Scientist: How does a binder grip a site where aromatic rings and methionines lie among acidic side chains? It has to cover greasy surface without stranding charges away from water. Our target is the Activator of Hsp90 ATPase homologue 1/2-like C-terminal domain-containing protein from Actinomycetes, and our binder is a nanobody.

Target: MSHHPKESTVPVTSIDKNVDDHSIVVTSDFPAPVERIWQLWSDPRQLEQWWGPPTYPATVSDFDFVPGGRVGYFMTSPEGEKYGGLWTLDSIEAPHRLTFQDAFADDSGNPAEGMPVGTCVVELTERDGGTRMVTTTTYGSAEDLAKVVGMGMEEGLTGAIGQIDDILAAEAA

Starting nanobody: QLQLVESGGGLVQAGGSMRLSCAASRNVYFIYVGWHRQAPGKQRELVAKILVEEPSYADSVKGRFTISRDNTKNTVYLQMNSLKVEDTAVYYCAARRLFEAELYWGQGTQVTVSS

The predicted pose of the binder on its target:
Amino acid sequence: MSHHPKESTVPVTSIDKNVDDHSIVVTSDFPAPVERIWQLWSDPRQLEQWWGPPTYPATVSDFDFVPGGRVGYFMTSPEGEKYGGLWTLDSIEAPHRLTFQDAFADDSGNPAEGMPVGTCVVELTERDGGTRMVTTTTYGSAEDLAKVVGMGMEEGLTGAIGQIDDILAAEAA
Amino acid sequence: QLQLVESGGGLVQAGGSMRLSCAASRNVYFIYVGWHRQAPGKQRELVAKILVEEPSYADSVKGRFTISRDNTKNTVYLQMNSLKVEDTAVYYCAARRLFEAELYWGQGTQVTVSS
Repeated sequence: MSHHPKESTVPVTSIDKNVDDHSIVVTSDFPAPVERIWQLWSDPRQLEQWWGPPTYPATVSDFDFVPGGRVGYFMTSPEGEKYGGLWTLDSIEAPHRLTFQDAFADDSGNPAEGMPVGTCVVELTERDGGTRMVTTTTYGSAEDLAKVVGMGMEEGLTGAIGQIDDILAAEAA
Repeated sequence: QLQLVESGGGLVQAGGSMRLSCAASRNVYFIYVGWHRQAPGKQRELVAKILVEEPSYADSVKGRFTISRDNTKNTVYLQMNSLKVEDTAVYYCAARRLFEAELYWGQGTQVTVSS
């Protein structure tokens, strides 16, 4: 088996869809401490480095990182089209747990009418040699789950999370 | 293989109406859908698009054309009213899922507006 020269690996170890709960659970492992992974979520300039997948880089325009706060962002397509997004933060238990709603945003920065809203729970667990991250996103219906799967959300999230390995590898150099 | 198939084109008199349809061959959700047109000897131009849920239009068709979609049927529509001779063109459907780099294109449908 030929040696893979890139230090980045796909850190996602499983993706589990549950139709009954309308949820997607993504499990990832990183060779970095929990506090380091937390910074990738809790610092807007670090969040921008990975939240949008490589083809759709994210820009964070607003970052009120407190319970009840809002995080506004947009992803930019290869043609320059901007896709707005919004987190509404629920709970923050640094450095282990974060919950928020993630929605598409309209031109005014509010949740786009008719688009699915995901309730996301991020859990970081210390493990020997690194951190396990479990993200659970729950939608209001099976129809909404099918819509986000049909949009390519699994591929987008996997691509975004994969960039975290590149960030960590660059630091270890 | 994902395909887009346009239908509904044809001949119409000026002042008339026509509805174009664009059906996707698979059950996907497109974050971007658009209609483009190409008149003889002209470059292809964007006519109308929906980005996320926000429609927008070229100035030349505002108030006359309406883009819409039915996600349960994987179909995008272009309702064209008050048609003018200068609307004569081949109309192309374009679409893309979130995070895809390239647009999918249909083969086009001819719209001919006679005076």

Colleague: Every structure and binding effect here is a computational judgment, with nothing measured. Numbering runs sequentially along each chain, rather than by an antibody scheme.

Scientist: If the starting design acquires L103F in CDR3, which way does binding move?

Colleague: Upward, the predictions say. Leu103 has no stable partner, whereas the larger phenylalanine rests against target Glu79. A like-charge encounter between binder Glu54 and target Asp107 also disappears. This variant becomes the current lead.

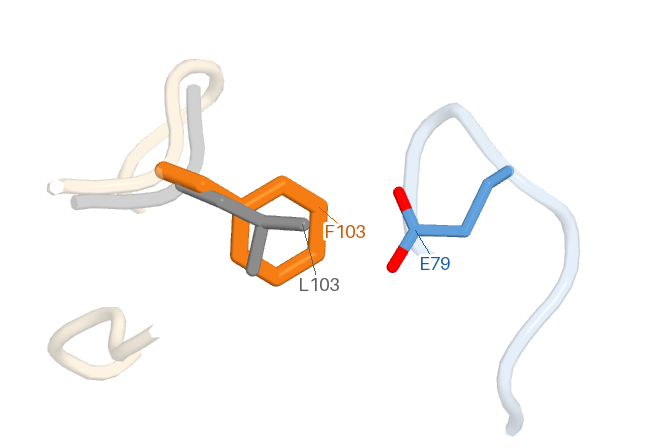
L103F beside target Glu79, with the old side chain gray, the new one orange and target residues blue. These views use one predicted model apiece and draw its polar contacts as dashes; a bond that most other predictions lack is treated as absent in the text.

Scientist: Is E100L, also in CDR3, likely to harm binding?

Colleague: Yes, harm is predicted. Leucine keeps the backbone hydrogen bond to target Tyr56 and reaches target Glu155, but binder Ile31 and Val52 lose target Phe104. Disturbed packing elsewhere may outweigh the gain.

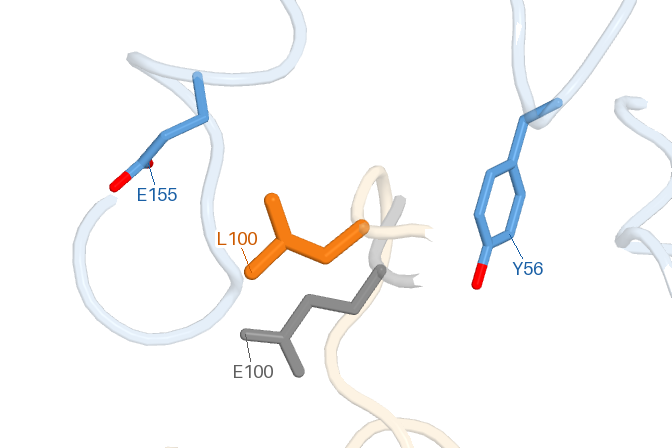
E100L with target Tyr56 and Glu155.

Scientist: Is Y32W in CDR1 with R96V in CDR3 expected to increase affinity?

Colleague: No, a large decrease is expected, and no reliable pose emerges. Tyr32 only grazes target Tyr83, while Arg96 hydrogen-bonds to target Tyr56 and pairs with target Glu79. Valine can do neither, though the bulky tryptophan may share the blame.

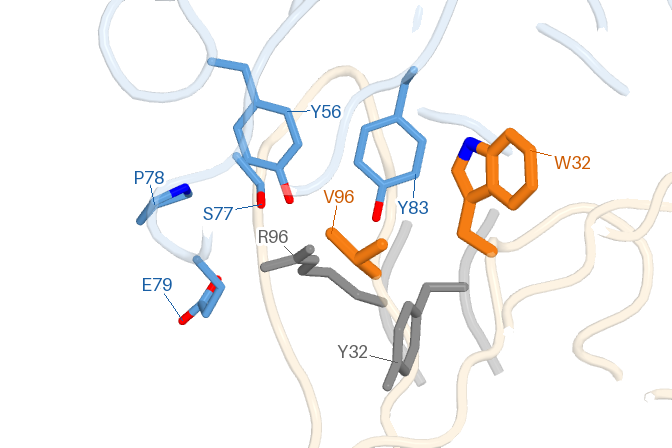
R96V and Y32W with target Tyr56, Glu79 and Tyr83.

Scientist: What affinity change is expected for L51I with E54R, both in CDR2?

Colleague: A predicted increase. Ile51 lies against target Glu81 and Tyr83, as leucine does. Arg54 replaces an unengaged glutamate and forms a salt bridge with target Asp107. Matching that charge plausibly helps, although the swaps are not separated. Both enter the current lead.

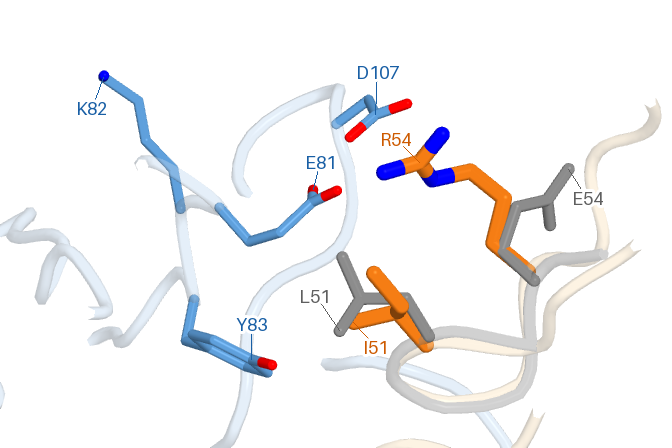
L51I and E54R with target Glu81, Tyr83 and Asp107.

Scientist: Does L98M with F99L, in CDR3, reduce affinity?

Colleague: Yes, modelled affinity falls. Met98 adds packing against target Met151 and Met153, but Leu99 loses target Met75 and Gly156, along with the backbone hydrogen bond to target Thr55. Leucine probably underfills the space the ring occupies.

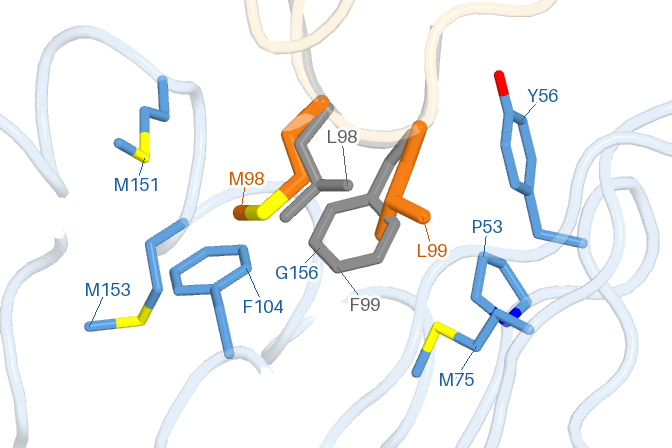
F99L and L98M with target Tyr56, Met75, Met151 and Met153.

Scientist: Suppose the current lead takes A101E in CDR3. Where does binding go?

Colleague: Probably nowhere; the prediction is about flat. Alanine skims target Thr55 and Pro78. Glutamate settles against that threonine, but binder Phe99 loses its hydrogen bond there, perhaps an even trade. The current lead stands.

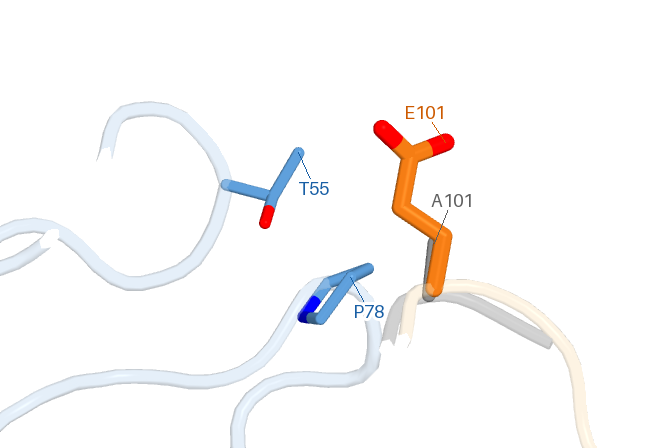
A101E with target Thr55 and Pro78.

Scientist: Is Y29L in CDR1, together with R54K, likely to be harmful?

Colleague: Yes, weaker binding is predicted. Leu29 still touches target Lys147 and Met151 but loses a backbone hydrogen bond with target Gly150. Lys54 keeps the salt bridge to target Asp107 without arginine's packing. Either loss could matter.

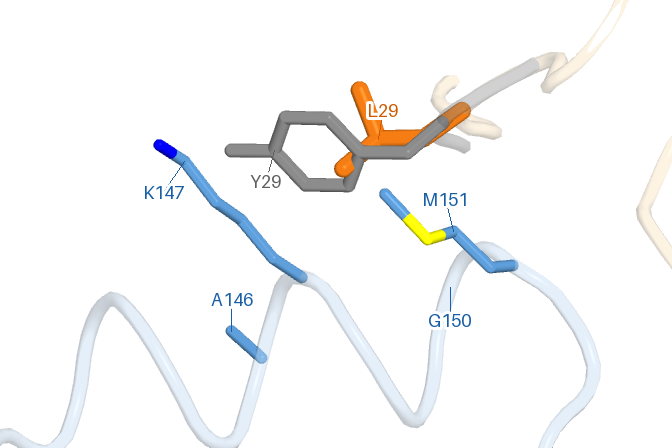
Y29L with target Lys147, Gly150 and Met151.

Scientist: Should we expect V52P in CDR2 to raise affinity?

Colleague: No, a decrease is expected. Valine nestles against target Tyr83, Phe104 and Met115, and proline holds none of them. Its constrained backbone may draw the loop away from this hydrophobic patch.

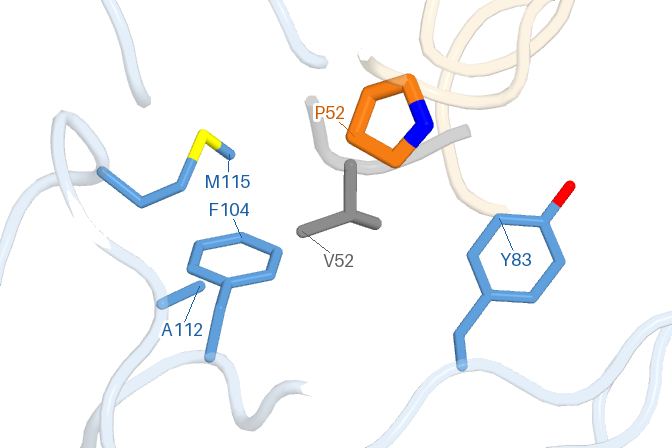
V52P with target Tyr83, Phe104 and Met115.

Scientist: What is the expected affinity change for R54F?

Colleague: A computed decrease. Phenylalanine finds target Asp106 and Ala112 but gives up the salt bridge to target Asp107. This lone swap suggests that the acidic patch prefers a positive partner to a neutral ring.

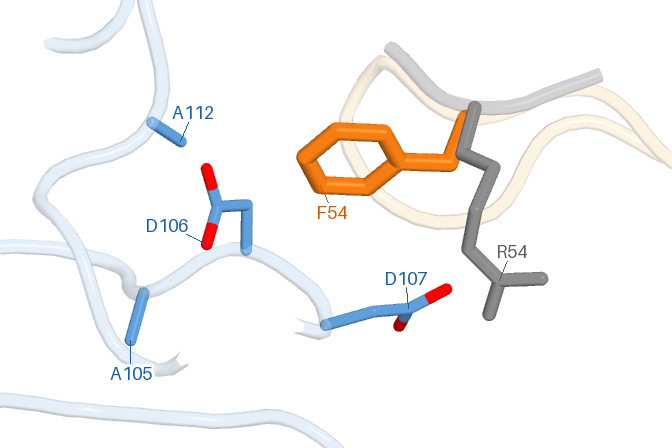
R54F with target Asp106, Asp107 and Ala112.

Scientist: Does K49E in CDR2 lower affinity?

Colleague: Yes, sharply, in the prediction. Lys49 forms a salt bridge with target Glu81, whereas Glu49 finds no lasting contact and the nanobody sits differently. Turning attraction into repulsion is the likely cause.

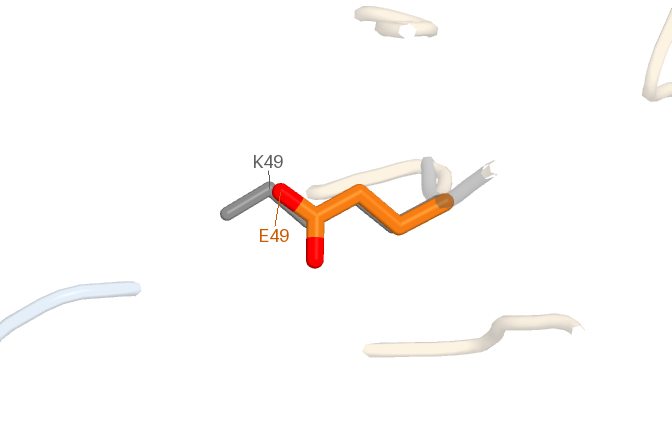
K49E, with the old binder laid onto the new pose.

Scientist: If the current lead acquires I51R and R96L, which way does binding go?

Colleague: Steeply downward, as modelled. Arg51 loses isoleucine's packing on target Glu81 and Tyr83. Leu96 touches target Tyr56 and Tyr83 but cannot supply arginine's hydrogen bonds to them, or its salt bridge to target Glu79. The pose shifts, and either swap could be responsible.

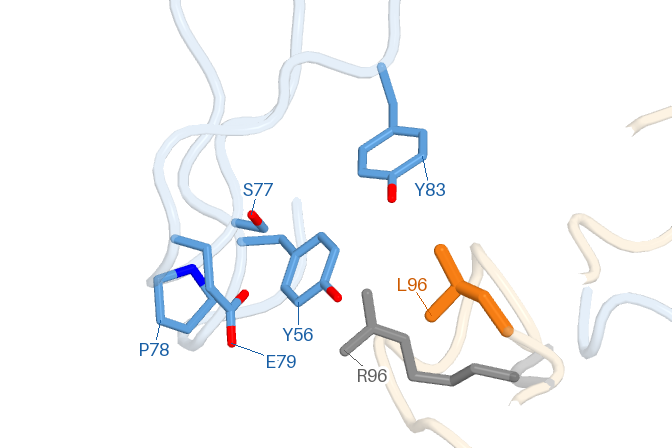
R96L with target Tyr56, Glu79 and Tyr83.

Scientist: Is I31L in CDR1 likely to hurt binding?

Colleague: Yes, a large loss is predicted. Ile31 sits against target Tyr83 and Phe104, while leucine merely brushes target Gly150. Contacts rearrange elsewhere too, with binder Ile51 and Val52 each losing a partner. The two side chains are isomers, so branching seems to matter here.

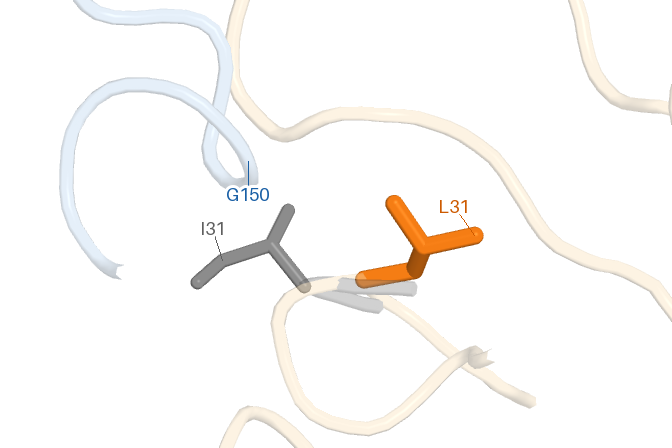
I31L with target Gly150, the old binder laid onto the new pose.

Scientist: Are Y29W, R97N and F99W together expected to increase affinity?

Colleague: No, a decrease is expected. Trp29 gains target Met115 and Trp99 gains target Gly152. However, Asn97 in CDR3 lacks arginine's salt bridge to target Glu155, and backbone hydrogen bonds from binder positions 29 and 98 vanish. The larger rings apparently fail to compensate.

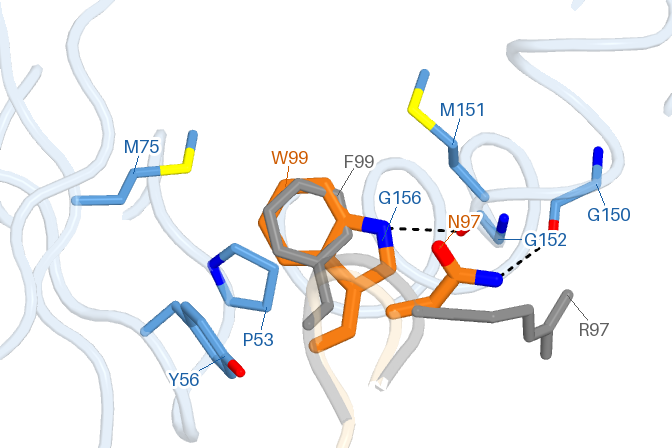
F99W and R97N with target Tyr56, Gly150, Met151 and Gly152.

Scientist: What change is expected from V52I, L98Y and A101E?

Colleague: An increase in predicted affinity. Ile52 keeps valine's partners, and Glu101 rests on target Thr55 and Pro78. Tyr98 retains leucine's contacts and adds packing on target Tyr56, Tyr83 and Met151. A ring among aromatic neighbours is a plausible benefit, and A101E alone looks neutral, but Ile52 may contribute too. All three join the current lead.

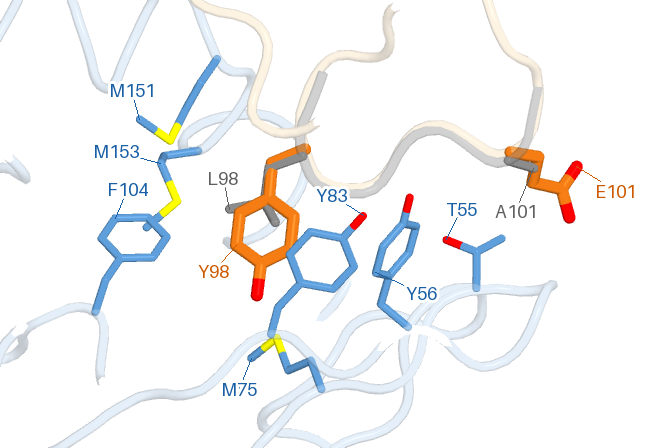
L98Y and A101E with target Thr55, Tyr56, Tyr83 and Phe104.

Scientist: Does combining V28T in CDR1 with Y29F and Y98L reduce affinity?

Colleague: Yes, computed affinity drops. Thr28 turns a glancing contact with target Gly150 into a hydrogen bond, but Phe29 loses target Lys147, and Leu98 loses target Tyr56 and Tyr83. That fits a preference for Tyr98 without isolating it.

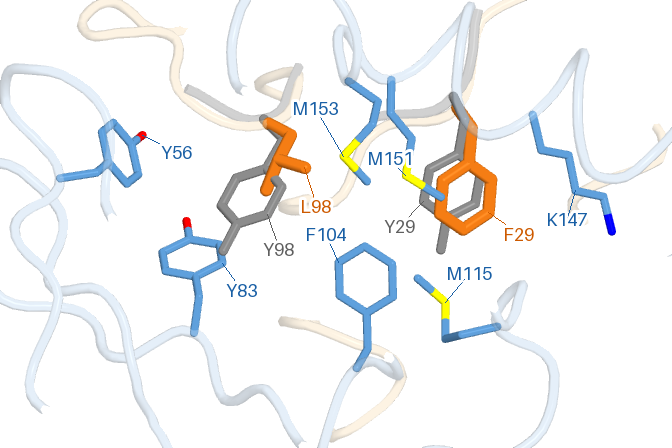
Y98L and Y29F with target Tyr56, Tyr83, Lys147 and Met151.

Scientist: Imagine adding I52S, Y98F and E101R. Which way does binding move?

Colleague: Far downward, by prediction. Ser52 keeps target Met115 but loses target Tyr83 and Phe104, and Arg101 scarcely reaches target Thr55 and Pro78. Phe98 preserves tyrosine's contacts, so suspicion falls more on the other swaps, though the missing hydroxyl could matter.

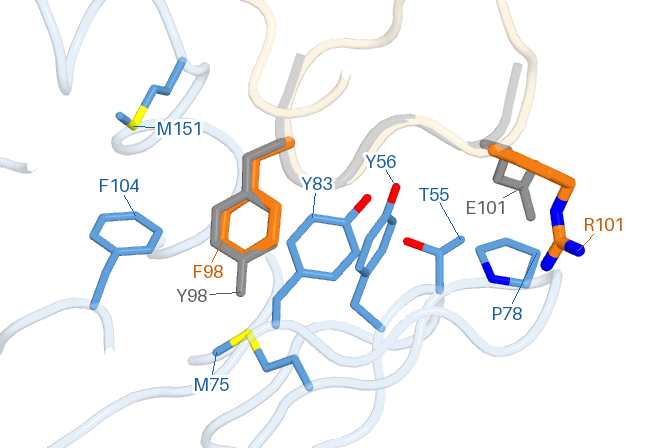
Y98F and E101R with target Thr55, Tyr56, Pro78 and Tyr83.

Scientist: Is E53L in CDR2 with R97N likely to be harmful?

Colleague: Yes, binding is expected to weaken. Leu53 keeps target Met115 and adds target Ala112. Asn97 loses both the hydrogen bond to target Gly150 and the salt bridge to target Glu155, which may cost more than the packing returns.

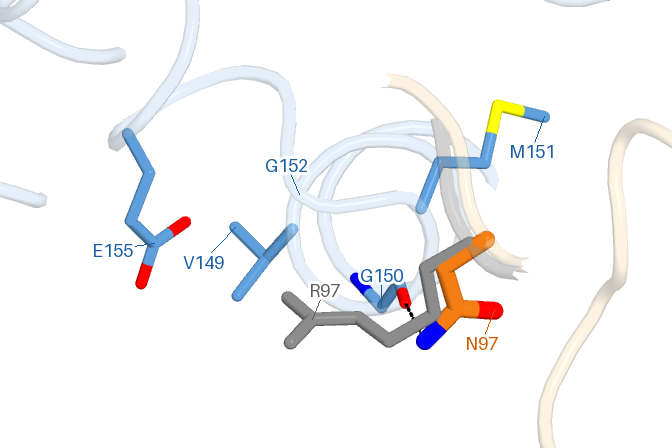
R97N with target Gly150, Met151 and Glu155.

Scientist: Is Y29F with F99G expected to improve affinity?

Colleague: No, a large decrease is expected, with no dependable placement of the nanobody. Phe99 normally fills a pocket lined by target Pro53, Tyr56, Met75, Met153 and Gly156. Glycine would empty it and loosen the loop, although a contribution from Y29F cannot be excluded.

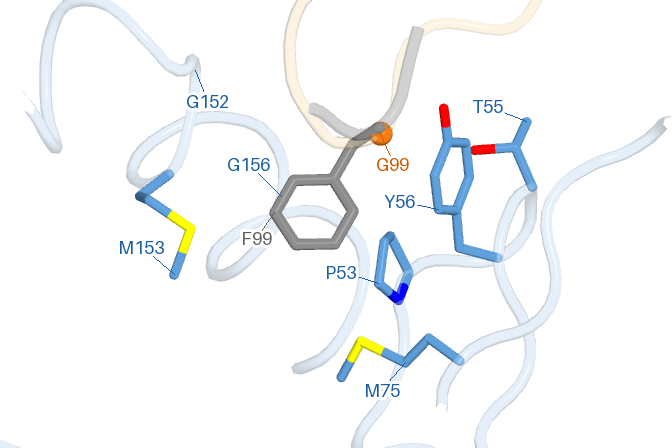
F99G with target Pro53, Tyr56, Met75, Met153 and Gly156.

Scientist: Which variant ranks highest overall?

Colleague: The one carrying L51I, V52I, E54R, L98Y, A101E and L103F. Its predicted binding is far better than the starting design's, with moderate confidence in the interface.

Its sequence: QLQLVESGGGLVQAGGSMRLSCAASRNVYFIYVGWHRQAPGKQRELVAKIIIERPSYADSVKGRFTISRDNTKNTVYLQMNSLKVEDTAVYYCAARRYFEEEFYWGQGTQVTVSS

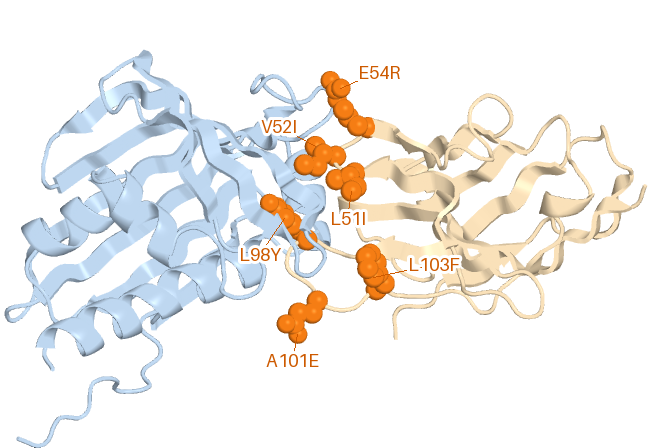
The whole final complex, target pale blue and binder pale orange, with side chains that differ from the start as orange spheres.

Scientist: So what does this target want from a binder?

Colleague: The predictions favor a closely fitted hydrophobic centre. Binder Ile31 and Ile52 present beta-branched side chains to target Tyr83 and Phe104, while binder Tyr98 and Phe99 supply rings near target Tyr56. Binder Tyr29 covers target Met115 and Met151, and binder Phe103 adds packing on target Glu79.

Around that centre, they favor positive charges facing the target's acids. Binder Lys49 meets target Glu81, binder Arg96 meets target Glu79, and binder Arg97 meets target Glu155. Binder Arg54 pairs with target Asp107 or, in the final model, Asp106. Support for Arg96, Arg97 and the rings at 29, 98 and 99 comes from combined swaps, so it is less direct.

The predictions argue against reversing or removing those charges, changing the branching at binder position 31, putting proline or probably serine at 52, and shrinking Phe99. Extra hydrophobic contact is a poor trade when it costs a salt bridge or disturbs the central packing.